The starting design is a nanobody modelled against the large ribosomal subunit protein uL29 from Acidobacteriota. It sits on a mostly helical surface, which it reaches mainly through CDR3.

Target sequence: MKRKEQLEQLREMDLEELQEQADALKESLFRLKFRKSLGVGEVVNDIRREKKTLARVYTVIRQLKRESVAAEKSENAQVS

Starting design: QVQLVESGGGLVQAGGSLRLSCAVSGRTLSITNMGWFRQAPGKEREFVAGIRWSDGSTYVADSAKGRFTISRDNAKNSVYLQMDSLKPEDTALYYCAAIRYISDRINLDEGDYGYWGQGTQVTVSS

This is the structural model for those sequences.
Amino acid sequence: MKRKEQLEQLREMDLEELQEQADALKESLFRLKFRKSLGVGEVVNDIRREKKTLARVYTVIRQLKRESVAAEKSENAQVS
Amino acid sequence: QVQLVESGGGLVQAGGSLRLSCAVSGRTLSITNMGWFRQAPGKEREFVAGIRWSDGSTYVADSAKGRFTISRDNAKNSVYLQMDSLKPEDTALYYCAAIRYISDRINLDEGDYGYWGQGTQVTVSS
Repeated sequence: MKRKEQLEQLREMDLEELQEQADALKESLFRLKFRKSLGVGEVVNDIRREKKTLARVYTVIRQLKRESVAAEKSENAQVS
Repeated sequence: QVQLVESGGGLVQAGGSLRLSCAVSGRTLSITNMGWFRQAPGKEREFVAGIRWSDGSTYVADSAKGRFTISRDNAKNSVYLQMDSLKPEDTALYYCAAIRYISDRINLDEGDYGYWGQGTQVTVSS
């Protein structure tokens, strides 16, 4: 899956979904690193790709949190 | 949430065929891989076949190679397991499963599958 397509999918998720993505990716990386210690084939490439995906998840989480703060400030201003 | 509903199980004679279906519904944003698992009485659940959603790439366990084929229908949000040349040893409860995070992998661990159906029974008589 291309980098851009992953970001598009992640941006459609809410914060709870994104945290689940991050948690699942961390668990997957743990299992891959264990397999690496056993000498299993294409694990190195999978580890690299999943580290990049996890970084993208955190980027989107940060963006979503900034948007939530901005929306909260705008909403409060309208009430006042 | 994601819901998976299996169908197509039943009783069949050895050498026969069955086609299992798995209908996917709900919030499918992270569903990039799906697979079939099976569990015979007294045995551990084992991987049967998996499919990557984006390009249709498949991976089939050695025990099913040449006999089982996994496929998808994106329009129906469905995954299929075509089982040919069935043997009594294929008797098991068959589960559909979906990955719980975005991935380009095909050969996934059982722990990577976070959504599971209730299972459909396949019984192969000799």

Numbering is sequential along each chain, without an antibody scheme. In CDR3, Tyr101 lies against target Ala24, Leu25 and Ser28, and Ile102 against a patch including target Leu10 and Met13. Binder Arg100, Arg105, Asp109 and Asp112 form salt bridges, while CDR1 reaches target Glu12 and Glu17. All structures and outcomes here come from computation, not measurement. Each candidate makes replacements in the binder and is compared with the template, the best design so far.

The first candidate changes isoleucine 31 to threonine and tyrosine 101 to phenylalanine, and computed binding goes up. Phe101 gives up hydrogen bonds to target Ser28 and Glu50 but still rests against Ala24, Leu25 and Ser28, suggesting that the ring matters more than the hydroxyl. Thr31, in CDR1, only grazes target Gln9. Binder Arg27 loses its salt bridge to target Glu17, while binder Gly111 and Asp112 gain hydrogen bonds to target Arg31 and Ser28, respectively. Both replacements enter the template.

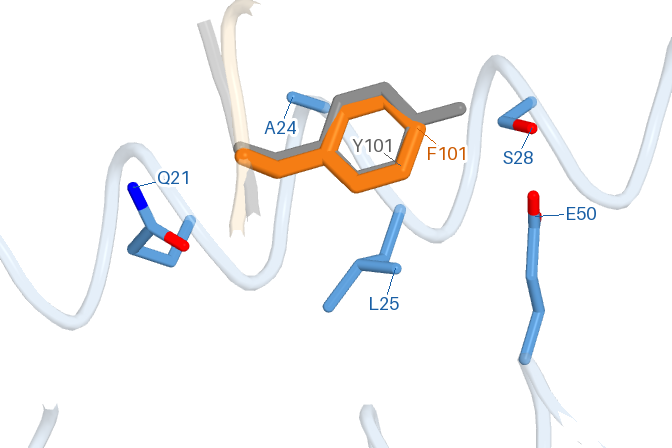
Tyrosine 101 to phenylalanine near target Ala24, Leu25, Ser28 and Glu50, with the old side chain gray, the new one orange and target residues blue. These views use one predicted model apiece and draw its polar contacts as dashes; the text follows the consensus of the predictions, so the two can differ.

Replacing aspartate 104 with glycine and leucine 108 with tyrosine gives a predicted loss. Asp104 lies against target Met1 and Arg49, which glycine hardly reaches, and Tyr108 only brushes target Arg35. Lost packing may be responsible, and the template is unchanged.

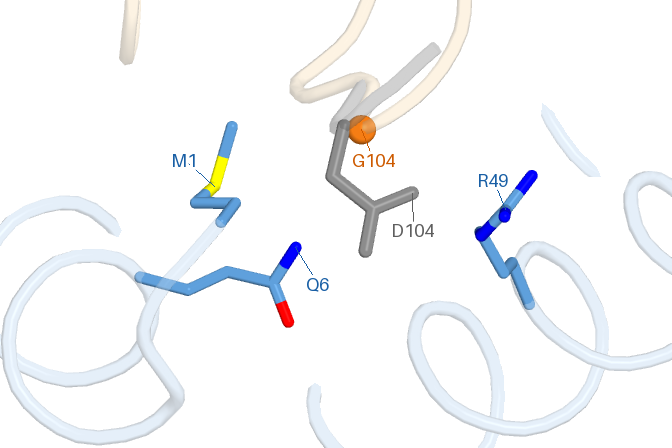
Aspartate 104 to glycine near target Met1, Gln6 and Arg49.

Changing phenylalanine 101 to aspartate, isoleucine 102 to phenylalanine and aspartate 104 to glycine is expected to hurt greatly. No reliable pose emerges, so contacts cannot explain the result. Plausibly, Asp101 brings charge to a partly nonpolar site near target Glu50, and Phe102 crowds the space that isoleucine fills.

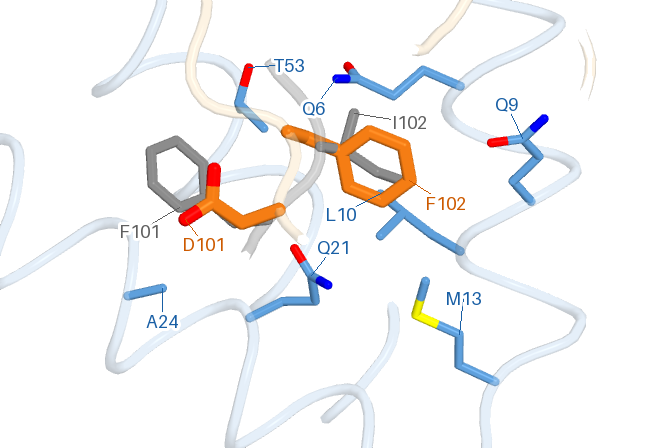
Isoleucine 102 to phenylalanine and phenylalanine 101 to aspartate near target Leu10, Met13, Gln21 and Ala24.

With arginine 52 to glutamate and aspartate 104 to tryptophan, the candidate underperforms in silico. Trp104 spreads over target Lys2, Gln6 and Arg49, but neither it nor binder Trp53 retains contact with target Met1. Glu52, in CDR2, scarcely meets target Lys2. The added bulk may not make up for losing an acid beside target Arg49.

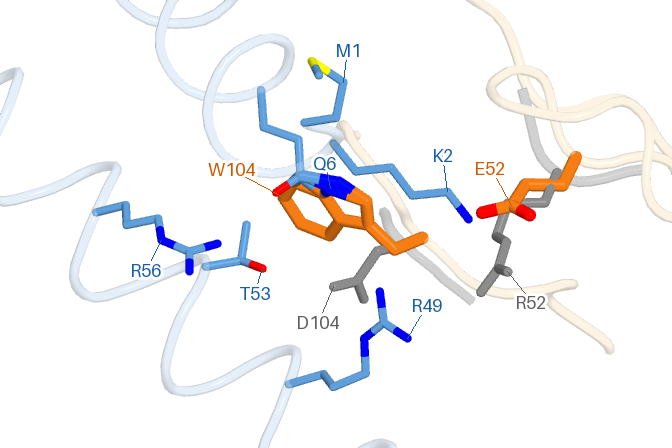
Aspartate 104 to tryptophan and arginine 52 to glutamate near target Met1, Lys2, Gln6 and Arg49.

Computed binding goes down with threonine 31 to glutamine, arginine 100 to isoleucine and arginine 105 to phenylalanine. Gln31 stays peripheral, and Ile100 keeps its backbone hydrogen bond to target Gln21 but cannot form a salt bridge with Glu27. Phe105 lies against target Asp46 and Glu50 without hydrogen bonding to either, probably a poor match for these acids. Binder Asp109 also loses its salt bridge to target Arg31.

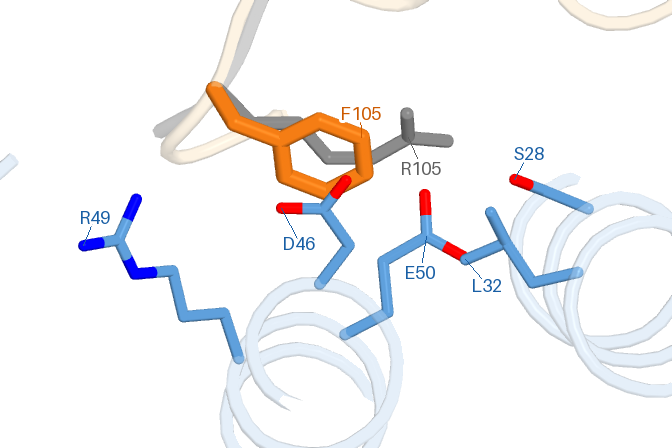
Arginine 105 to phenylalanine near target Ser28, Leu32, Asp46 and Glu50.

A large predicted loss follows tryptophan 53 to tyrosine, aspartate 109 to serine and aspartate 112 to leucine. The model cannot place this candidate with confidence. Both aspartates pair with target Arg31 in the template, so removing their charges is a likely, though unisolated, cause.

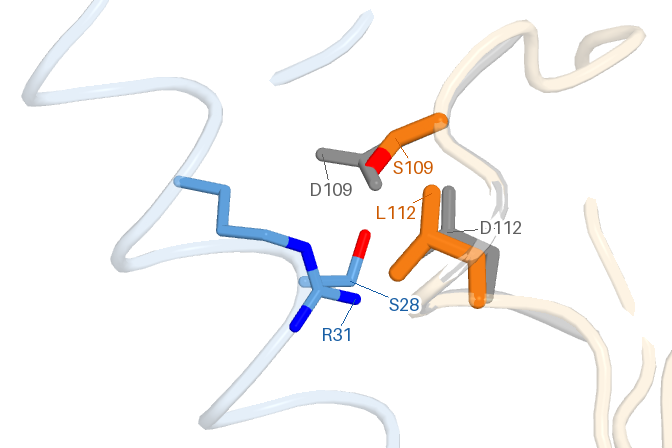
Aspartate 112 to leucine and aspartate 109 to serine near target Ser28 and Arg31, with the variant laid onto the template's pose.

The candidate with leucine 29 to isoleucine, tryptophan 53 to tyrosine and arginine 105 to asparagine outperforms the template in silico. Asn105 trades salt bridges with target Asp46 and Glu50 for hydrogen bonds to Arg49, Glu50 and the backbone of Asp46. An amide both donates and accepts hydrogen bonds, which may suit this patch of mixed charge. Tyr53 leaves target Met1 and hydrogen bonds to Gln9, binder Asp104 gains a hydrogen bond to target Gln6, and position 29 remains without lasting contact. All three replacements are carried forward, with their individual shares unresolved.

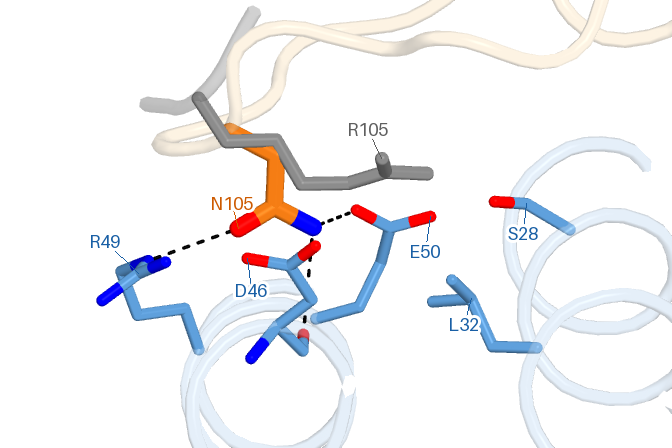
Arginine 105 to asparagine near target Asp46, Arg49 and Glu50.

Arginine 52 to leucine with tyrosine 53 to phenylalanine yields a predicted gain. Leu52 makes no lasting contact but removes a positive charge near target Arg49, which may relieve repulsion. The earlier candidate with Glu52 also removed that charge, but altered position 104 as well. Phe53 exchanges the hydrogen bond to target Gln9 for packing against both Met1 and Gln9, and binder Ser54 now meets Met1 too. This candidate becomes the template.

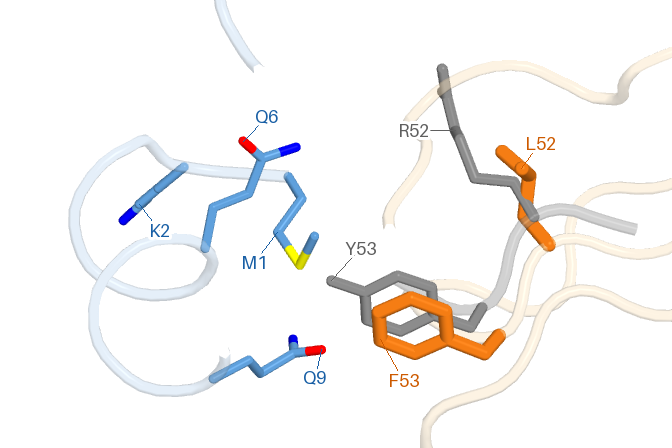
Tyrosine 53 to phenylalanine and arginine 52 to leucine near target Met1, Lys2, Gln6 and Gln9.

Serine 54 to tyrosine, phenylalanine 101 to tyrosine and asparagine 105 to arginine together send computed binding sharply down. Tyr54 hydrogen bonds to target Glu5, Tyr101 to Ser28 and Glu50, and Arg105 restores its salt bridges. However, the Asn105 network disappears, as do hydrogen bonds from binder Asn107 to target Glu50 and from binder Asp112 to target Ser28. The new polar contacts may simply displace more useful ones.

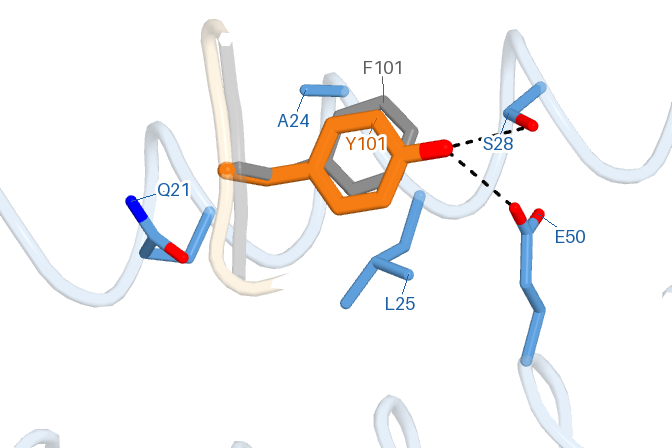
Phenylalanine 101 to tyrosine near target Ala24, Leu25, Ser28 and Glu50.

Combining phenylalanine 53 to tryptophan, phenylalanine 101 to tyrosine and asparagine 105 to tyrosine underperforms by a wide margin in silico. Trp53 loses target Met1 and only skims Glu5 and Gln9. Both tyrosines hydrogen bond to target Glu50, possibly at the expense of binder Asn107, which lets go of it. Tyr105 also lacks asparagine's bonds to target Arg49 and the Asp46 backbone.

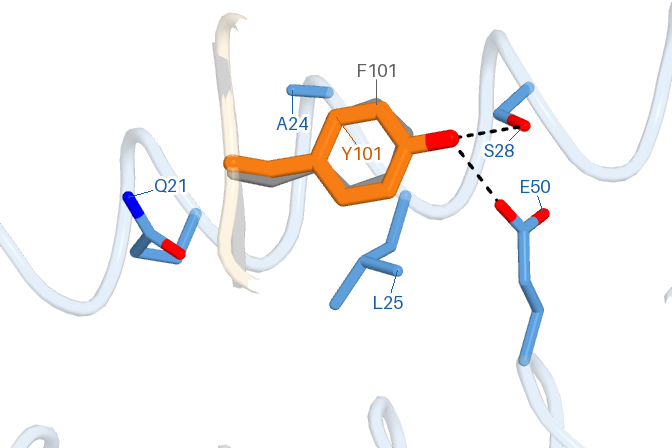
Phenylalanine 101 to tyrosine beside target Gln21, Ala24, Leu25, Ser28 and Glu50.

Serine 54 to glutamine and aspartate 109 to alanine bring a large predicted loss. Gln54 touches target Met1 as serine does, whereas Ala109 abandons the salt bridges to target Arg31 and Arg35, making it the likelier cause. Binder Asp104 and Asn107 also lose contacts with target Arg49 and Glu50, respectively.

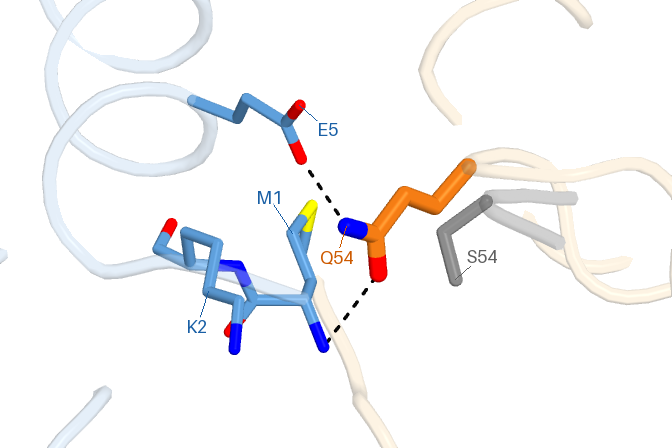
Serine 54 to glutamine near target Met1, Lys2 and Glu5.

Computed binding falls steeply with threonine 31 to isoleucine, phenylalanine 101 to tyrosine and asparagine 105 to arginine. Ile31 makes no lasting contact, Tyr101 hydrogen bonds to target Ser28, and Arg105 pairs with target Glu50. Binder Arg27 regains target Glu17, but the binder loses contacts of Phe53 with Met1, Asn107 with Glu50 and Asp109 with Arg31. The CDR1 salt bridge apparently cannot compensate.

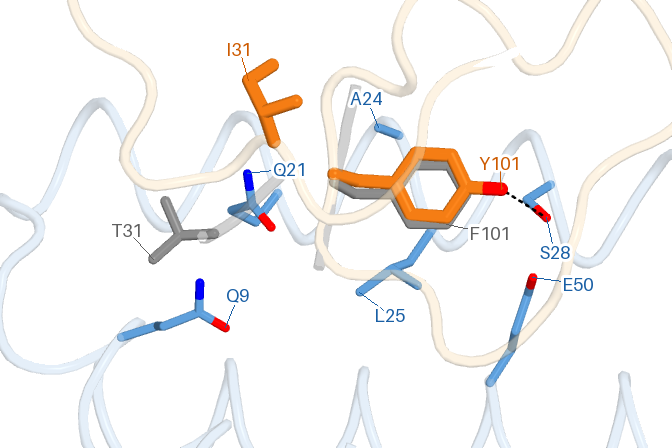
Phenylalanine 101 to tyrosine and threonine 31 to isoleucine near target Gln9, Ala24, Leu25 and Ser28.

Phenylalanine 101 to tyrosine with leucine 108 to phenylalanine is expected to hurt substantially. Phe108 only grazes target Arg35. Tyr101 hydrogen bonds to target Ser28 and Glu50, while binder Asn107 loses Glu50 and binder Ser54 loses target Met1. Since Asn105 is retained here, suspicion falls more directly on the added hydroxyl, although Phe108 may contribute.

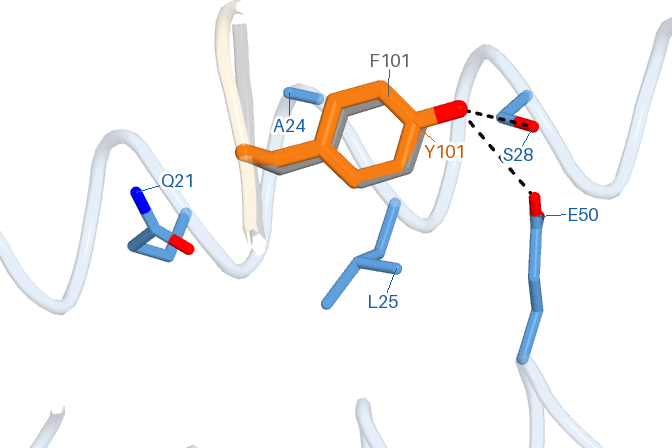
Phenylalanine 101 to tyrosine among target Gln21, Ala24, Leu25, Ser28 and Glu50.

The predicted loss is large for phenylalanine 101 to threonine, aspartate 104 to glycine and aspartate 109 to glutamate. Thr101 reaches only target Ala24 and Leu25, and Gly104 loses the side-chain hydrogen bond to target Gln6. Glu109 pairs with target Arg35 but no longer with Arg31, suggesting that length matters there as well as charge.

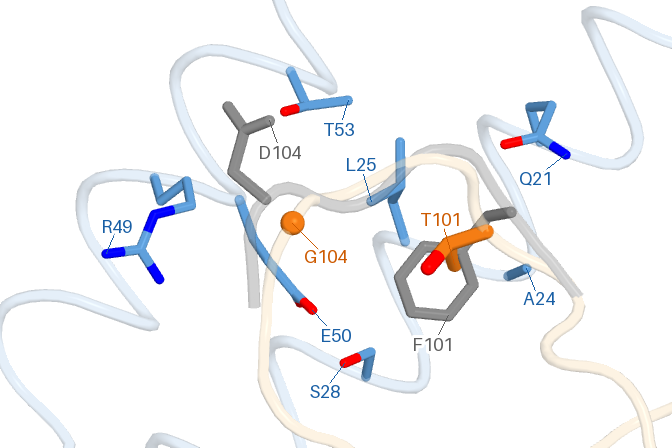
Phenylalanine 101 to threonine and aspartate 104 to glycine near target Ala24, Leu25, Ser28 and Arg49.

With phenylalanine 101 to tyrosine, aspartate 104 to glycine and asparagine 105 to arginine, computed binding goes down. Gly104 loses target Gln6 and Arg49, and Arg105 pairs with target Glu50 but approaches the like charge of Arg35. Tyr101 bonds to target Ser28 and Glu50 as binder Asp112 and Asn107 release them. The contacts do not explain why this loss is milder than the other returns to Tyr101.

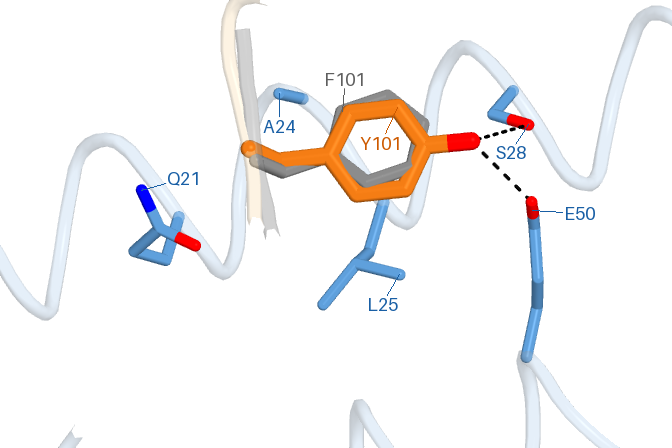
Phenylalanine 101 to tyrosine next to target Ala24, Leu25, Ser28 and Glu50.

The candidate with serine 103 to arginine and asparagine 107 to glutamine underperforms badly in silico and has no dependable pose. In the template, Ser103 lightly touches target Glu50 and Asn107 hydrogen bonds to it. Longer side chains may not fit there, but no contacts are available to check this.

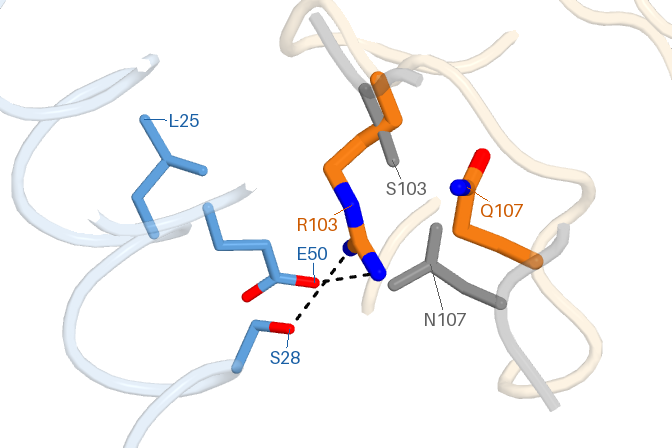
Serine 103 to arginine and asparagine 107 to glutamine near target Leu25, Ser28 and Glu50.

The best design overall is the template carrying Ile29, Thr31, Leu52, Phe53, Phe101 and Asn105. Its computed binding is far above that of the start, and its interface is predicted with confidence.

Final design: QVQLVESGGGLVQAGGSLRLSCAVSGRTISTTNMGWFRQAPGKEREFVAGILFSDGSTYVADSAKGRFTISRDNAKNSVYLQMDSLKPEDTALYYCAAIRFISDNINLDEGDYGYWGQGTQVTVSS

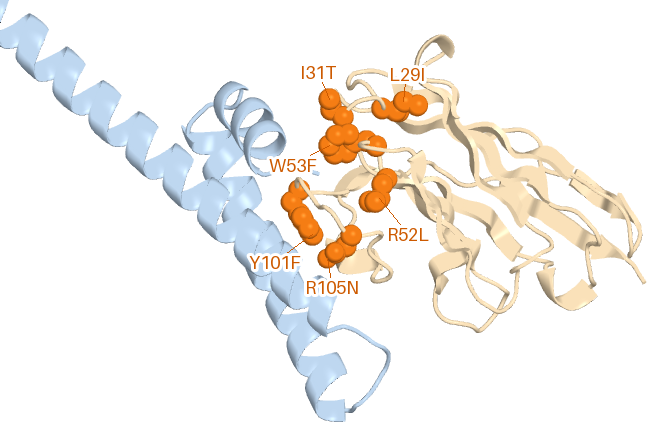
The whole final complex, with the target pale blue, the binder pale orange and side chains that differ from the start as orange spheres.

For this target, the predictions favor a CDR3 with a nonpolar center and compact polar neighbors, although no replacement is tested alone. Binder Phe101 covers target Ala24, Leu25 and Ser28, and Ile102 covers Leu10 and Met13. Binder Asn105 and Asn107 supply short amides to target Glu50, while Asp104 meets target Gln6 and Arg49. Binder Asp109 and Asp112 provide short acids for target Arg31, with Asp109 also reaching Arg35, and binder Arg100 pairs with target Glu27. In CDR2, the favored combination is an uncharged residue at 52, phenylalanine at 53 and serine at 54, the latter two against target Met1.

The predictions disfavor candidates that add a hydroxyl or remove the ring at 101, put glycine or tryptophan at 104, place arginine or an aromatic residue at 105, or strip the acids facing target Arg31. Additional hydrogen bonds and salt bridges are not in themselves expected to help, particularly where they displace existing partners of target Ser28 and Glu50.